# Shaping a minibinder for Bacillus RNA polymerase

The binder covers a mostly helical surface of Bacillus RNA polymerase, where aromatic and aliphatic side chains lie among lysines. The structures and binding effects described here are all computed, and none has been measured.

Target sequence, possibly a single domain: MLMIFNSEEDLIIAMKKHDQDALKEVIDQYGKLILYIIHKSLSTPIEKQYVDDCYNDVFTVIWFNIDQFDNVKSGIIAAFYRYHV

Starting 90-residue minibinder: MSEREEAEFLTYEDENESGRDIFAAFVALYIRRELSKVAPVEVEEARLSDGYLRLRIRVNGRLHEYRIPAEGKKLPEIEEQVFAVIEELA

The binder's helix 1 and the following loop lie against target K32, L33, Y36 and H39. Helix 2 spans a patch including target Y30, I37, K73 and F80, while helix 3 meets target Y36. Each design modifies the current lead, the best sequence so far, and is compared with it.

## Design 1: E6D

Binder E6, in helix 1, forms a salt bridge with target K32. What does a shorter acid do?

Result: The design comes out about level in the prediction and is not kept. D6 only grazes K32, while binder E79 gains a salt bridge to target K40. The original bridge may be dispensable.

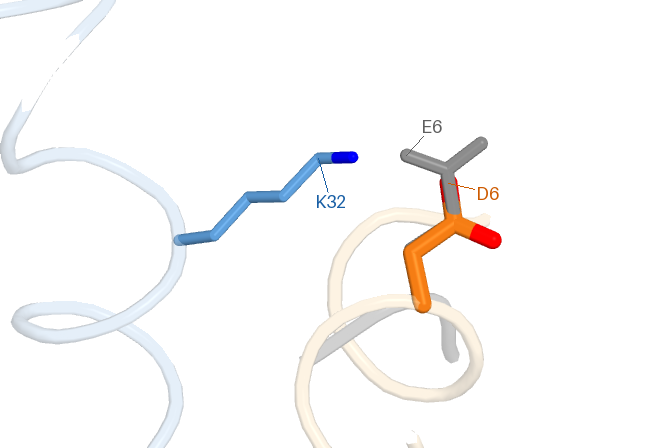
E6D beside target K32, with the old side chain gray, the new one orange and target residues blue. Here and below, any dashes link polar atoms that lie close in one sampled model; a bond that most other predictions lack is treated as absent in the text.

## Design 2: R4K/F23V/L75V

Binder R4 in helix 1 touches target H39; F23 in helix 2 and L75 in helix 3 rest against target Y36. How do smaller side chains fare?

Result: They come out far behind in the prediction and are dropped. No reliable binding pose emerges. Thinner packing around Y36 is a possible cause, but no substitution can be singled out.

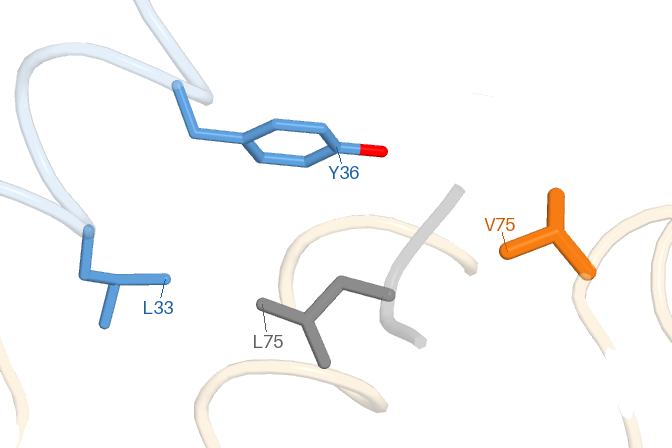
L75V laid onto the earlier pose, with target L33 and Y36.

## Design 3: S18E/I22V/L75I

In binder helix 2, S18 touches target Y30 and K73, and I22 nestles among target Y30, L33, K73, I76 and F80. Binder L75 meets target Y36. What follows from adding an acid and reshaping both aliphatic residues?

Result: In the prediction, this combination falls far behind and is discarded. The binder cannot be placed with confidence. Crowding at 18 or a cavity at 22 could contribute, as could altered branching at 75.

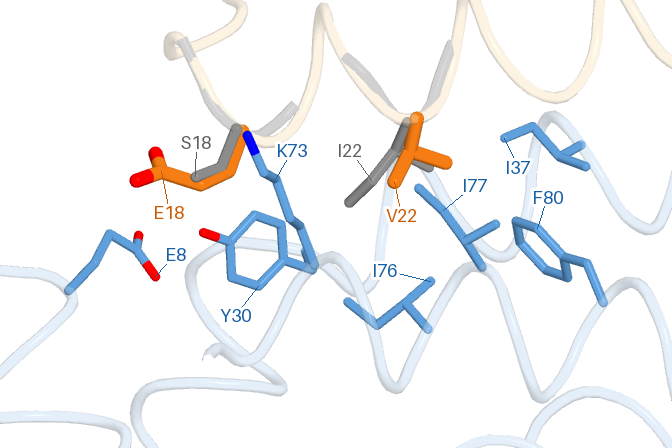
I22V and S18E laid onto the earlier pose, with target residues including Y30, K73, I76 and F80.

## Design 4: R4L

Binder R4 lies against target H39. What if an uncharged leucine takes its place?

Result: Leucine comes out ahead in the prediction and joins the current lead. It touches target L35 as well as H39, and binder A7 gains contact with target K32. The added nonpolar packing probably helps.

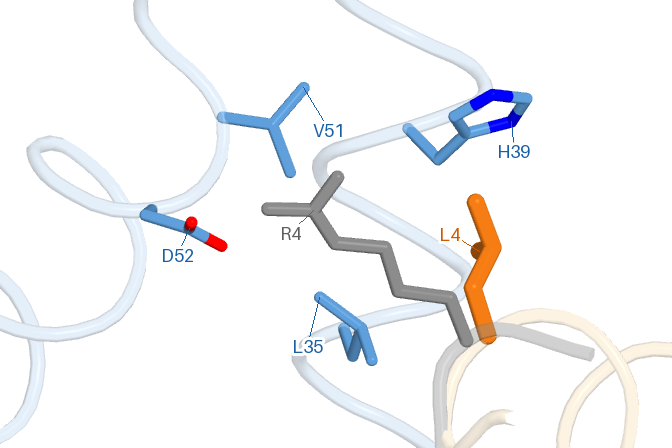
R4L with target L35, H39, V51 and D52.

## Design 5: E15L/S18Y/D21Y

Binder E15, in the loop, touches target L33. In helix 2, S18 meets target Y30 and K73, and D21 forms a salt bridge with that lysine. Does this surface suit more hydrophobic replacements?

Result: The design lands far behind in the prediction and is not kept. It has no dependable pose. The tyrosines may be too bulky, and D21Y removes a charge partner for K73.

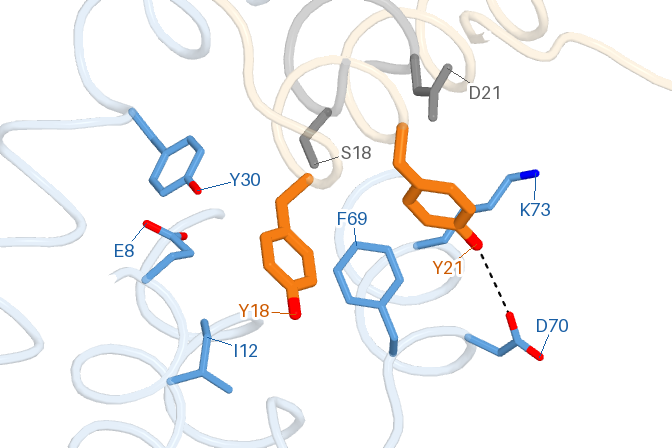
S18Y and D21Y with target residues including Y30, F69 and K73.

## Design 6: E15L

Binder E15 holds an acid against nonpolar target L33. What does leucine do on its own?

Result: This substitution comes out ahead in the prediction and is carried forward. L15 touches the same target leucine, presumably as a better chemical match. Design 5's setback therefore probably involves one or both tyrosines.

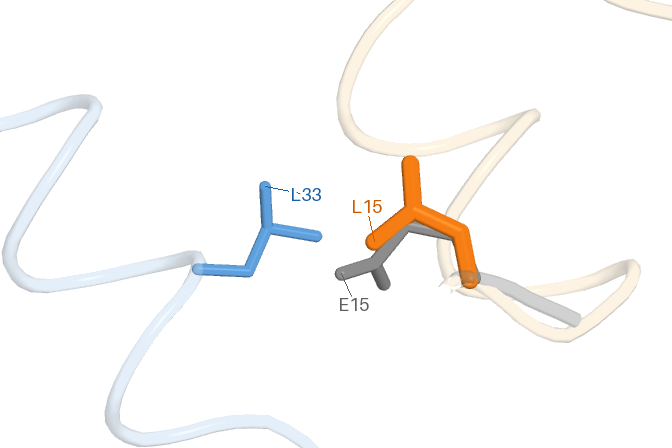
E15L beside target L33.

## Design 7: E79S

Binder E79, in helix 3, leans on target Y36 and hydrogen-bonds to it. How does a small serine compare?

Result: The prediction puts serine ahead, and it enters the current lead. S79 keeps the hydrogen bond, and new ones link the binder's L75 backbone to target Y36 and binder R33 to target S41. The shorter side chain may let the helices settle closer.

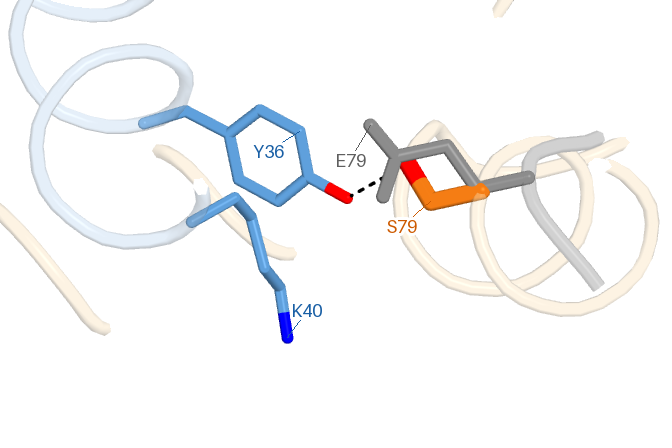
E79S with target Y36 and K40.

## Design 8: E6L

Binder E6 pairs its charge with target K32. What happens when leucine removes that charge?

Result: The two sequences come out roughly even in the prediction, so E6 stays. L6 rests against K32 without a salt bridge. Together with E6D, this suggests the bridge adds little.

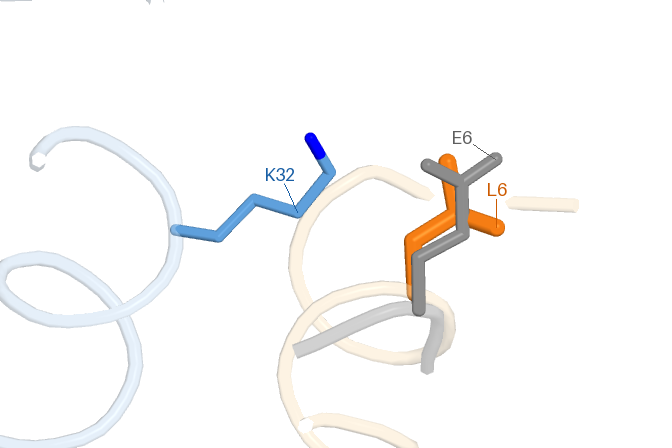
E6L beside target K32.

## Design 9: A7E

Binder A7, in helix 1, sits against target K32. How does a glutamate fare beside this lysine?

Result: It comes out behind in the prediction, and alanine is retained. E7 makes no lasting target contact, binder E6 loses its packing against K32, and binder E8 leaves target Y36. The spot seems better suited to a small side chain, despite the nearby positive charge.

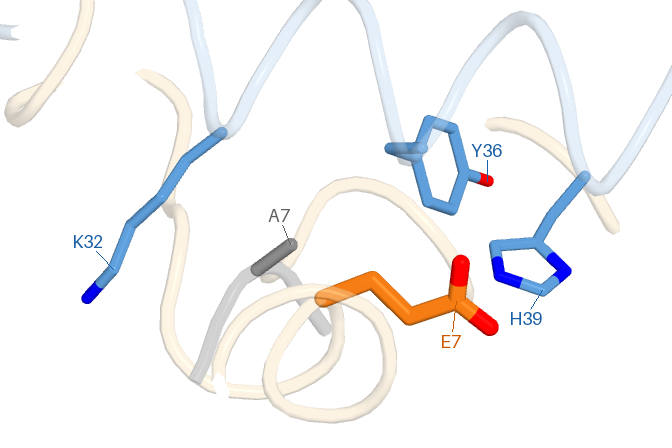
A7E with target K32, Y36 and H39.

## Design 10: S18K

Binder S18 lies against target Y30 and K73. What does a long, positive side chain do here?

Result: Lysine finishes far behind in the prediction and is dropped. No trustworthy pose is found. Repulsion from K73 is possible, but size would also fit the setbacks of the combinations containing S18E and S18Y.

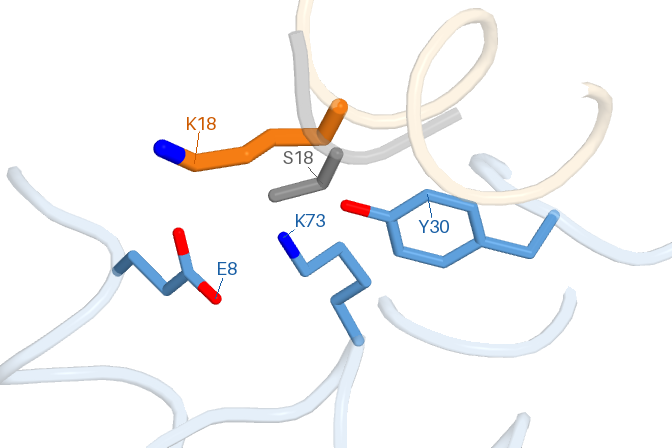
S18K with target E8, Y30 and K73.

## Design 11: L4F

Binder L4 touches target L35 and H39. How does an aromatic ring compare?

Result: The design comes out about level in the prediction, leaving the current lead unchanged. F4 also reaches target Y36, but binder E6 loses its packing against target K32. The extra bulk seems to bring no net benefit.

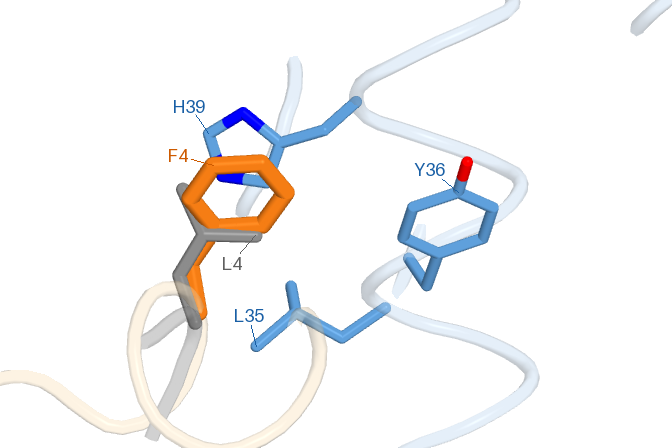
L4F with target L35, Y36 and H39.

## Design 12: F26M

Binder F26, in helix 2, contacts target I37, K40, S41 and V85. What if flexible methionine replaces the ring?

Result: Methionine falls behind in the prediction, so F26 remains. M26 touches target I37 and F80, binder I22 trades target F80 for I77, and binder R33 loses a hydrogen bond to target S41. The broad, rigid ring probably helps seat the helix.

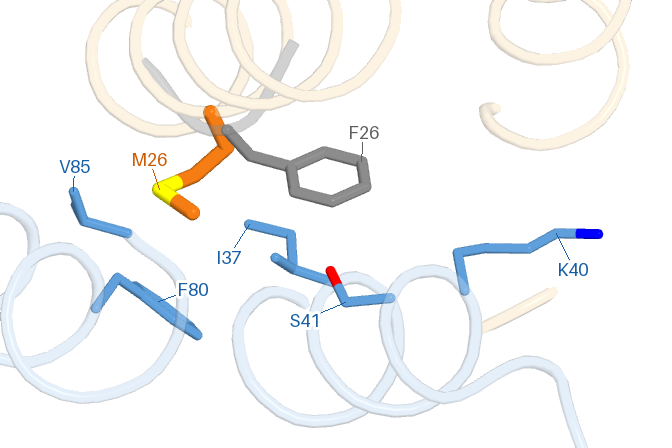
F26M with target I37, K40, S41, F80 and V85.

## Design 13: R33Q

Binder R33, in helix 2, hydrogen-bonds to the backbone and side chain of target S41. How does shorter, neutral glutamine do?

Result: In the prediction it comes out behind, and arginine stays. Q33 merely brushes target H84 and V85, and binder F26 loses contact with S41. Arginine's reach is probably needed for these bonds.

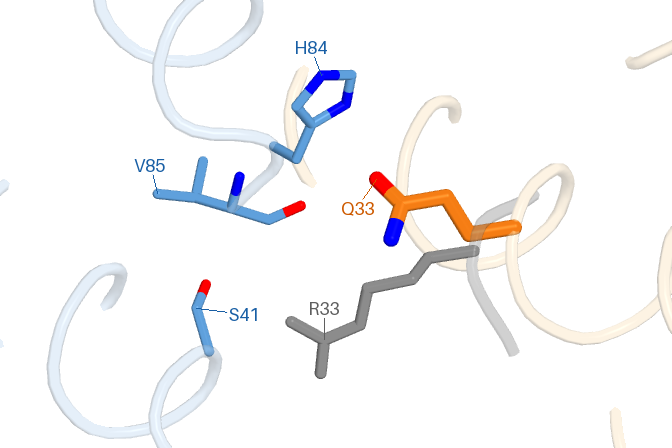
R33Q with target S41, H84 and V85.

## Design 14: L10P

Binder L10, in the loop, covers target K32 and L33. What is the effect of proline, which restricts the backbone?

Result: Proline comes out far behind in the prediction and is discarded. It keeps K32 but loses L33, and binder E6 and A7 both let go of K32. Binder F9 and F83 gain contacts with target Y36 and K40, respectively, suggesting that a reshaped loop shifts the interface.

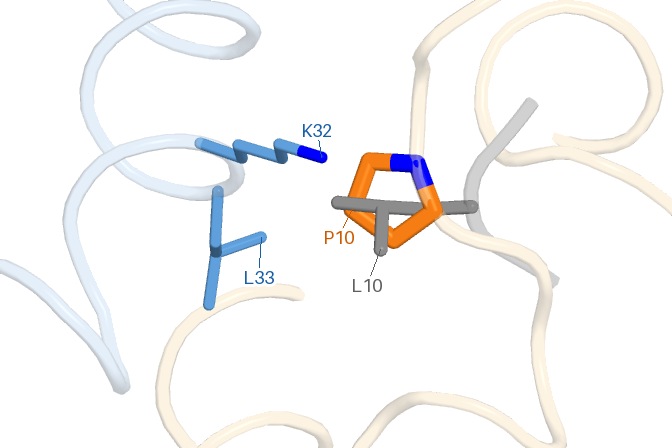
L10P with target K32 and L33.

## Design 15: L4R/F9M/F83E

In binder helix 1, L4 touches target L35 and H39, while F9 has no stable target contact. In helix 3, F83 skims target K40. What happens with arginine, methionine and glutamate in their places?

Result: Together they come out ahead in the prediction, and all are carried forward. E83 forms a salt bridge with K40, which binder Y30 now also touches, and binder F23 meets target Y36. R4 keeps H39 but sits near the like charge of target K48, and M9 stays off the target. Binder E6 loses target K32, and binder F26 loses target S41. The new bridge plausibly explains the gain, though no design isolates it.

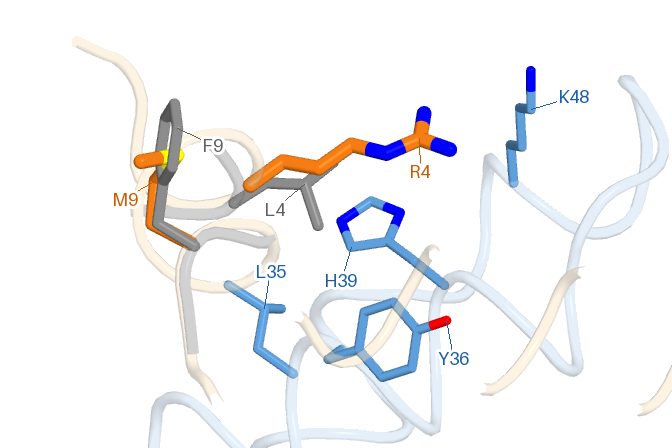
L4R and F9M with target L35, Y36, H39 and K48.

## Design 16: G19I

Binder G19, in helix 2, scarcely reaches target Y30 and L33. What does a branched hydrophobic side chain do there?

Result: The prediction places it far behind, so glycine stays. I19 contacts both residues, but binder L10 and L15 lose target L33, and binder S18 loses target K73. Isoleucine appears to wedge its neighbours away.

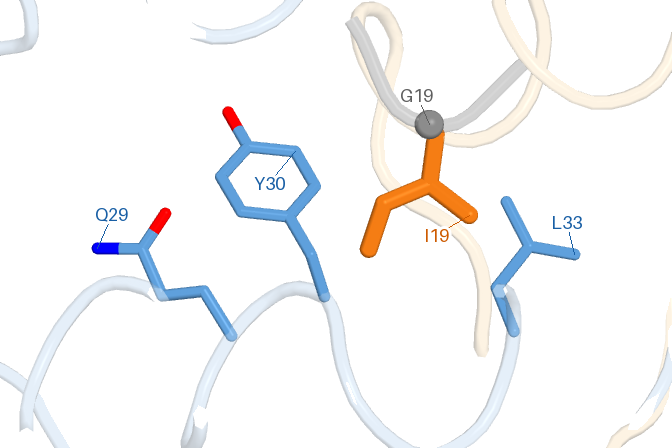
G19I with target Q29, Y30 and L33.

## Design 17: L15Y

Binder L15 rests on target L33. How does the larger tyrosine fare?

Result: Tyrosine comes out far behind in the prediction and is not kept. It still touches L33, and binder E6 regains its bridge to target K32. However, binder L10 loses L33, and target Y36 loses both its contact with binder A7 and its bond to the L75 backbone. The ring is probably too bulky for this cluster.

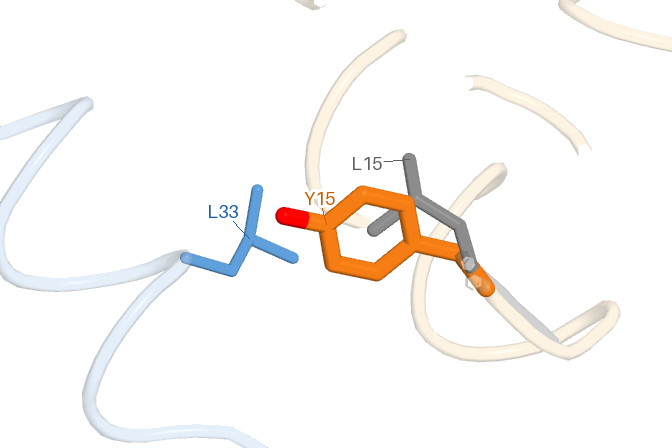
L15Y beside target L33.

## What this target wants from a binder

The best overall is design 15, which comes out far ahead of the start in the prediction. It carries F9M/E15L/E79S/F83E, with position 4 back at arginine.

Final sequence: MSEREEAEMLTYEDLNESGRDIFAAFVALYIRRELSKVAPVEVEEARLSDGYLRLRIRVNGRLHEYRIPAEGKKLPEISEQVEAVIEELA

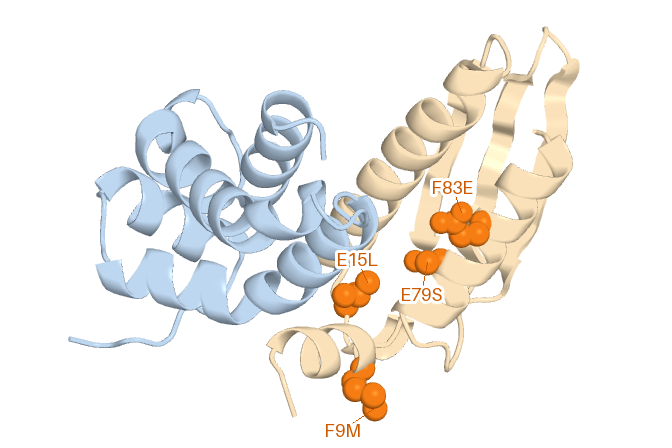
The whole final complex, with the target pale blue, the binder pale orange and side chains that differ from the start as orange spheres.

The predictions favor a hydrophobic core on binder helix 2, with I22 among target Y30, L33, I76 and F80, and an aromatic F26 against target I37. Binder positions 7, 18 and 19 do best with small residues, and leucines at 10 and 15 suit target L33.

Around that core, the predictions favor polar groups of suitable length: short S79 for target Y36, and long R33 for target S41. Binder F23, L75 and P76 also surround Y36. Binder D21 and E83 pair with target K73 and K40, although neither is tested alone.

Binder position 6 tolerates change, and position 4, varied alone, favors leucine or phenylalanine. The predictions argue against bulk at 18 or 19, glutamate at 7, proline at 10, tyrosine at 15, and giving up the ring at 26 or the arginine at 33.